Antibody substitutions against a CSD domain-containing protein

The target is a CSD domain-containing protein from the DPANN group.

Target sequence: MKGTVKFFNEGKGFGFIAGEDGKEYFVHKSGLKEGVTLNENDAVTFDVEEGDRGPKAANVAKEGSEAAPKSSEDKPKDPE

Starting antibody Fv, numbered sequentially along each chain: VH: QVQLQESGPGLVKPSQTLSLTCSFSGFSLNSKHQKLGWIRQPSGKGLEWLAYIDYNDETYYNPSLKSRLTISKDTSKNQVSLKITSVTAADTAVYFCARKEDILTDYWGQGTLVTVSS VL: DIQMTQSTSSLSASVGDRVTITCRASQRIGNRLAWYQQKPGKAVKLLIYYAGYLDSGVPSRFSGSGSGTDYTLTISSLQQEDFATYFCQQSYTTNITFGQGTKLEIK

All structures and binding effects here are computed, not measured, and may be mistaken.

1. Q: What do heavy p.Leu104Asp and light p.Gly52Leu do to the starting design? A: Predicted affinity falls, so the start remains the parent, the best design so far. In the parent, heavy Leu104 in CDR-H3 lies against target Lys12 and Phe14, while light Gly52 in CDR-L2 grazes target Arg53. The mutant cannot be placed reliably on the target. A carboxylate may suit the phenyl ring poorly, but either substitution could be responsible.

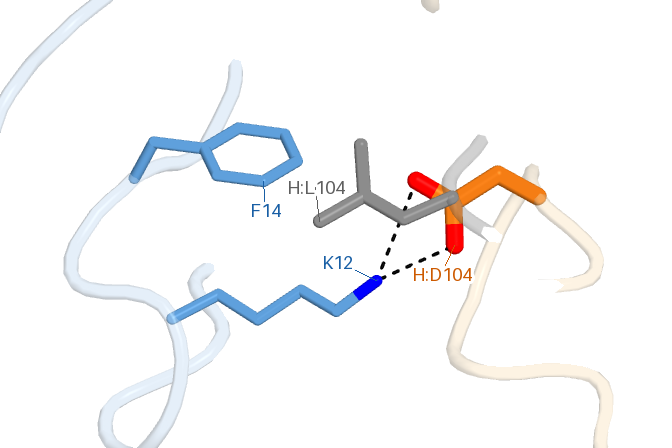
Heavy p.Leu104Asp with target Lys12 and Phe14, showing the old side chain in gray, the new in orange and target residues in blue. The close-ups each come from a single predicted structure, whose polar contacts are dashed; a bond that most other predictions lack is treated as absent in the text.

2. Q: How does a mutant with heavy p.Ser28Leu and p.Asp102Glu fare? A: Predicted affinity rises, and it becomes the parent. Heavy position 28 in CDR-H1 makes no lasting contact before or after. In CDR-H3, the longer heavy Glu102 stays against target Phe7 but gives up the hydrogen bond to target Asn9. Among other shifts, heavy His33 gains a hydrogen bond to target Glu40, heavy Glu101 meets target Phe7, and heavy Asp106 loses its salt bridge to target Lys12. The loops may settle more favorably, though neither substitution earns sole credit.

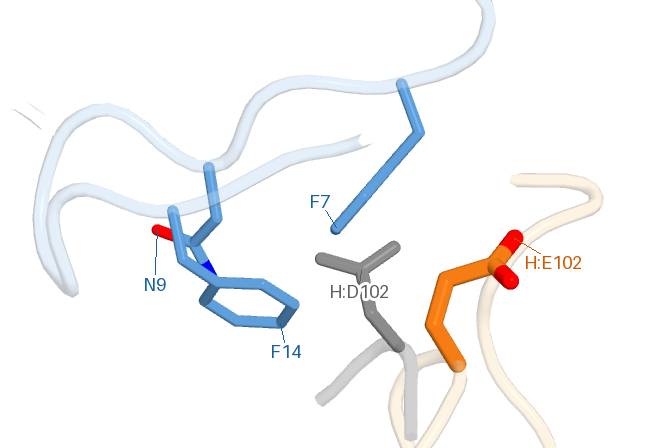
Heavy p.Asp102Glu with target Phe7, Asn9 and Phe14.

3. Q: What follows from heavy p.Lys32Asn with light p.Arg32Val? A: Predicted affinity falls, and the parent stays. Heavy Lys32 in CDR-H1 forms a salt bridge with target Glu40, as light Arg32 in CDR-L1 does with target Glu24. Their shorter, neutral replacements hold no stable contact. Losing these charge pairs probably hurts, although their separate shares are unknown.

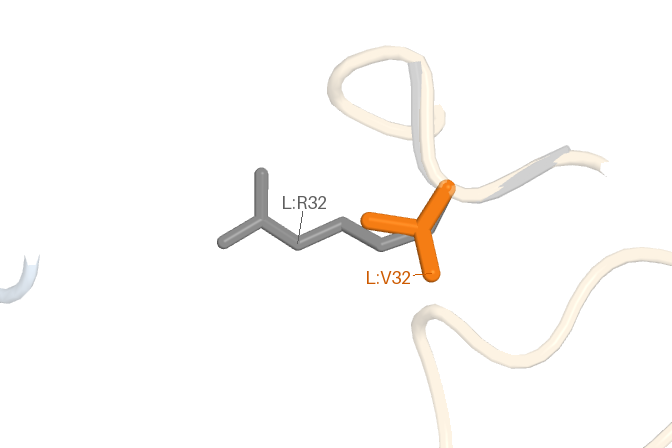
Light p.Arg32Val, with the old binder laid onto the new pose and no target residue near enough to draw.

4. Q: What does heavy p.Leu104His do alone? A: Predicted affinity falls sharply, and leucine is kept. Leucine offers a nonpolar surface to target Phe14 and Lys12, which the flat, more polar histidine may match badly. The mutant has no dependable modelled pose, so its contacts cannot confirm this.

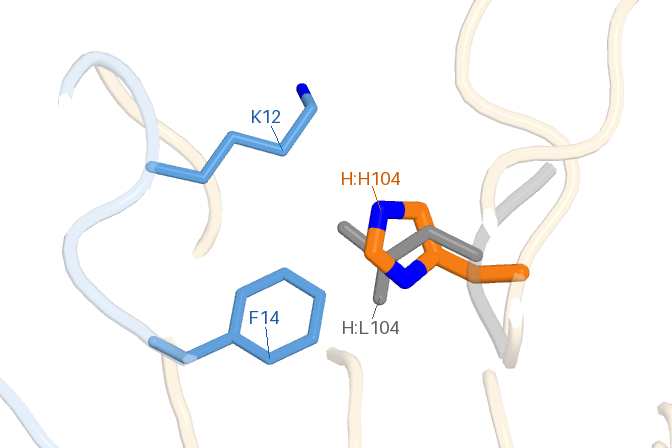
Heavy p.Leu104His with target Lys12 and Phe14.

5. Q: What is the effect of light p.Tyr53Phe? A: Predicted affinity is about level, and the parent is retained. Without its hydroxyl, this CDR-L2 ring still rests against target Phe26 and His28, though contact with target Arg53 lapses. The hydroxyl appears dispensable in this parent.

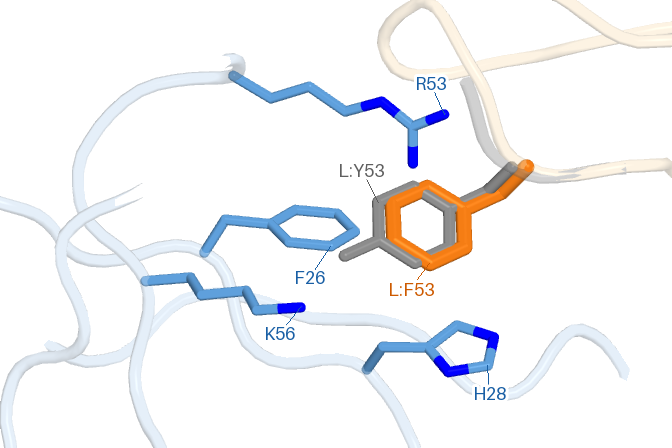
Light p.Tyr53Phe with target Phe26, His28, Arg53 and Lys56.

6. Q: What happens with heavy p.Lys32Tyr and p.Glu102Val? A: Predicted affinity falls, so neither is kept. Heavy Tyr32 leans on target Glu40 and hydrogen-bonds to the backbone of target Lys6, but cannot form lysine's salt bridge. Heavy Val102 still meets target Phe7, whereas heavy Glu101 leaves that ring and heavy His33 loses its hydrogen bond to target Glu40. Weaker polar pairing with that glutamate is one plausible cause.

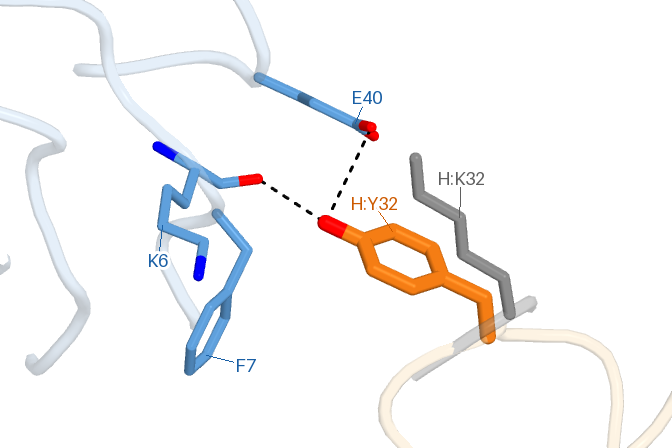
Heavy p.Lys32Tyr with target Lys6, Phe7 and Glu40.

7. Q: How does heavy p.Ile103Tyr with light p.Tyr50Asn compare with the parent? A: Predicted affinity falls steeply, and the pair is dropped. In the parent, heavy Ile103 in CDR-H3 covers target Phe14 and Phe16, and light Tyr50 in CDR-L2 covers target Phe16 and Phe26. The mutant's placement is uncertain. Tyrosine may crowd one part of this aromatic patch while the small, polar asparagine leaves another bare.

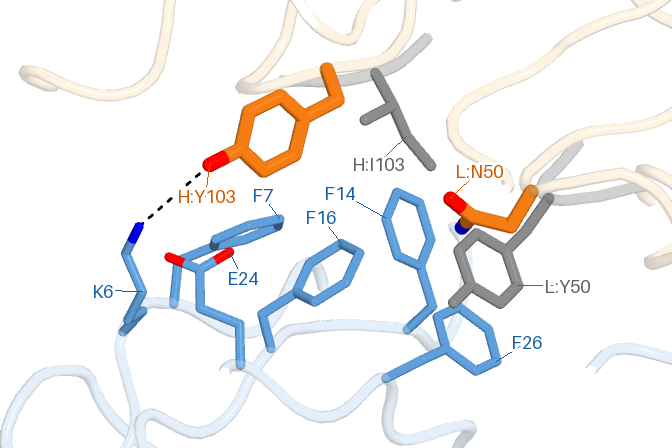
Heavy p.Ile103Tyr and light p.Tyr50Asn with target residues including Phe14, Phe16 and Phe26.

8. Q: What comes of heavy p.Glu102Asp with heavy p.Tyr107Ile? A: Predicted affinity falls, leaving the parent in place. The restored aspartate recovers its hydrogen bond to target Asn9, but heavy Glu101 parts from target Phe7 and light Tyr49 from target Phe26. Heavy Ile107 in CDR-H3 lacks tyrosine's glancing contact with target Lys12. This fits a preference for glutamate at heavy 102 without isolating it.

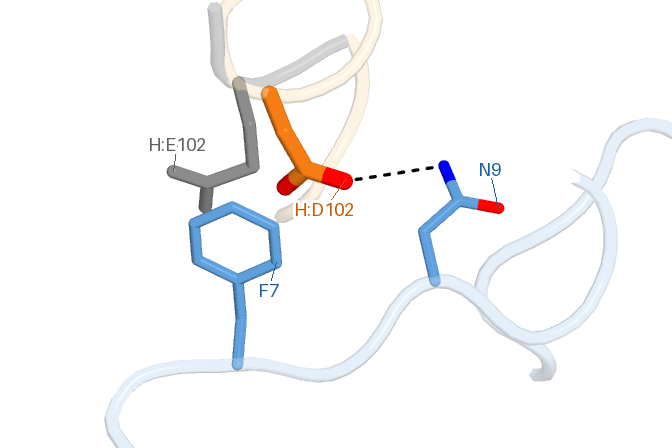
Heavy p.Glu102Asp with target Phe7 and Asn9, the old binder laid onto the new pose.

9. Q: What about heavy p.Leu104Pro with heavy p.Tyr107Phe? A: The mutant's predicted affinity falls, and it is set aside. Proline keeps leucine's contact with target Phe14 but not with target Lys12, and heavy Phe107 makes no persistent contact. Proline's short reach or constrained backbone may be the cost, though the lost tyrosine hydroxyl could contribute.

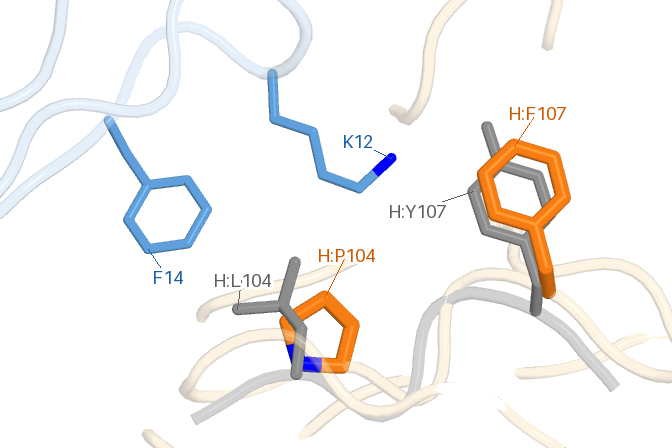
Heavy p.Leu104Pro and p.Tyr107Phe with target Lys12 and Phe14.

10. Q: Where do heavy p.His33Tyr and p.Glu102Ala lead? A: Predicted affinity falls, and the parent stands. Both new side chains still touch target Phe7. Heavy Tyr33 in CDR-H1 trades histidine's hydrogen bond to target Glu40 for one to the backbone of target Lys6. Heavy Glu101 loses target Phe7, as in the mutants with valine or aspartate at heavy 102, suggesting that glutamate there helps position its neighbor.

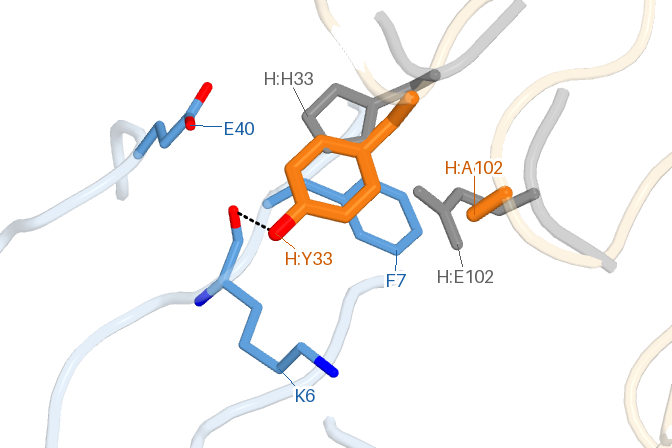
Heavy p.His33Tyr and p.Glu102Ala with target Lys6, Phe7 and Glu40.

11. Q: What does heavy p.Glu101Leu do alone? A: Predicted affinity rises, making this mutant the parent. Glutamate at this CDR-H3 position touches target Phe7 and hydrogen-bonds to target Asn9. Leucine forfeits that bond but nestles against target Phe7, Asn9 and Lys12, while heavy Asp106 regains its salt bridge to that lysine. Nonpolar packing seems worth more here than the hydrogen bond.

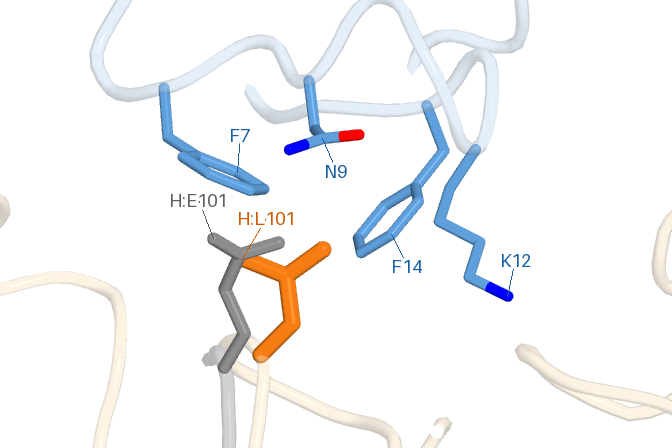
Heavy p.Glu101Leu with target Phe7, Asn9, Lys12 and Phe14.

12. Q: What happens with light p.Gly52Glu and p.Thr94Asp? A: Predicted affinity rises, and both pass into the new parent. Where glycine only brushes target Arg53, light Glu52 forms salt bridges with target Arg53 and Lys56. Light Tyr50 loses target Phe16 and takes over from light Asn31 in hydrogen-bonding to the backbone of target Arg53. Light position 94 in CDR-L3 has no regular contact either way. The new charge pairs are the likelier explanation, but neither substitution is tested alone.

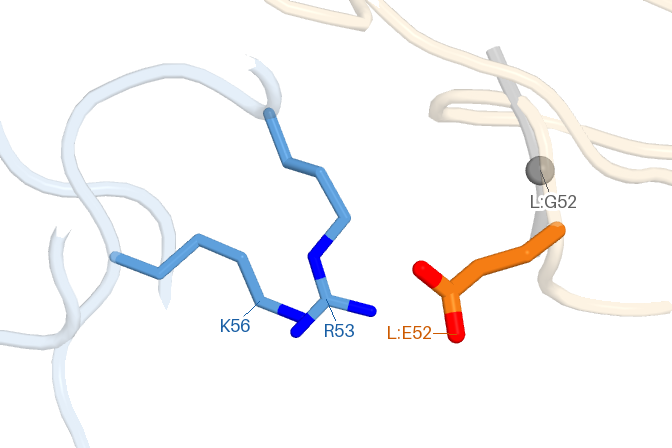
Light p.Gly52Glu with target Arg53 and Lys56.

13. Q: How does heavy p.Gln34Ile fare? A: Predicted affinity is essentially unchanged, so glutamine stays. Neither side chain at this CDR-H1 position engages the target consistently, which may be why exchanging polar for nonpolar matters little.

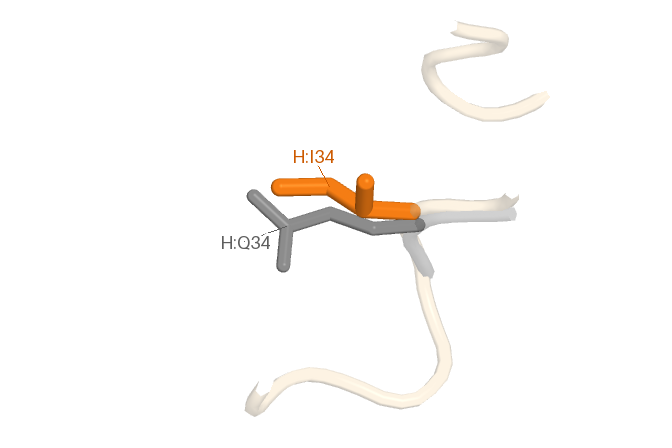
Heavy p.Gln34Ile, with no target residue near enough to draw.

14. Q: What follows from light p.Asn31Arg and p.Tyr50Ala? A: Predicted affinity falls far below that of the parent, which is kept. Light Arg31 in CDR-L1 retains asparagine's contact with target Arg53 and hydrogen-bonds to its backbone, but brings like charges together. Light Ala50 still touches target Phe26, yet loses target Lys56 and the bond to the backbone of target Arg53. The salt bridge from light Glu52 to target Lys56 also breaks. Repulsion and the missing ring could both contribute.

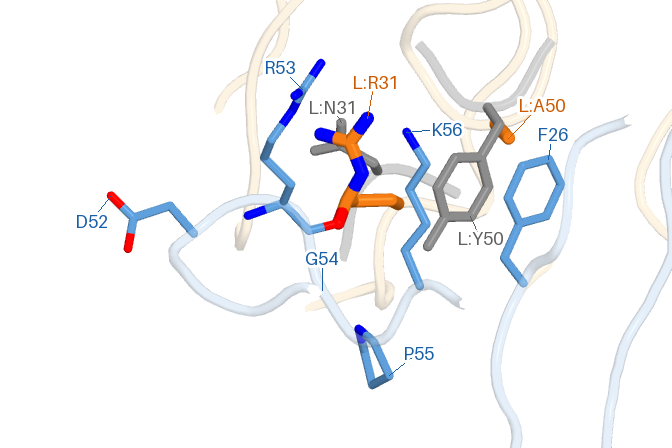
Light p.Tyr50Ala and p.Asn31Arg with target residues including Phe26, Arg53 and Lys56.

15. Q: What is the effect of heavy p.Asp106Tyr? A: Predicted affinity falls by a wide margin, and aspartate stays. Both side chains at this CDR-H3 position lie against target Lys12, and the only contact lost is between heavy Glu102 and target Phe14. That hardly explains so large a fall. Aspartate's charge may matter, since it forms a salt bridge with that lysine in some earlier models.

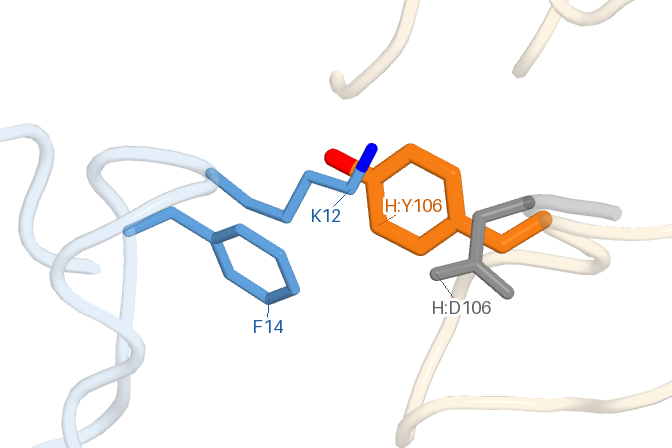
Heavy p.Asp106Tyr with target Lys12 and Phe14.

The best design is mutant 12, with predicted affinity far above the start. It carries heavy p.Ser28Leu, p.Glu101Leu and p.Asp102Glu, plus light p.Gly52Glu and p.Thr94Asp, and its interface is modelled with confidence.

Final sequence: VH: QVQLQESGPGLVKPSQTLSLTCSFSGFLLNSKHQKLGWIRQPSGKGLEWLAYIDYNDETYYNPSLKSRLTISKDTSKNQVSLKITSVTAADTAVYFCARKLEILTDYWGQGTLVTVSS VL: DIQMTQSTSSLSASVGDRVTITCRASQRIGNRLAWYQQKPGKAVKLLIYYAEYLDSGVPSRFSGSGSGTDYTLTISSLQQEDFATYFCQQSYTDNITFGQGTKLEIK

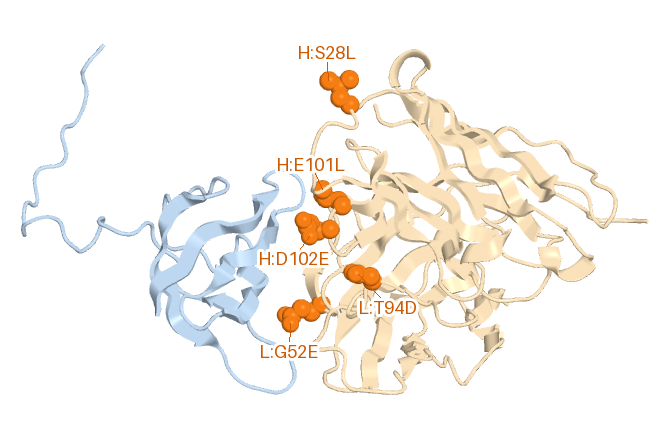
The whole final complex, with the target pale blue, the binder pale orange and side chains that differ from the start as orange spheres.

The predictions favor nonpolar cover for the target's exposed rings: heavy Leu101 on target Phe7, heavy Ile103 on target Phe14 and Phe16, and heavy Leu104 on target Phe14. Aromatic side chains at light 49, 50 and 53 extend that cover to target Phe26 and His28, with phenylalanine tolerated at light 53. Glutamate appears preferable at heavy 102, though only paired substitutions support this.

Around that patch, the predictions favor complementary charges: heavy Lys32, assisted by heavy His33, at target Glu40; light Arg32 at target Glu24; light Glu52 at target Arg53 and Lys56; and heavy Asp106 and light Asp55 near target Lys12. They argue most directly against histidine at heavy 104 and tyrosine at heavy 106. Paired mutants also caution against removing salt bridges, placing aspartate or proline at heavy 104, enlarging heavy Ile103, shrinking light Tyr50, or adding positive charge beside target Arg53.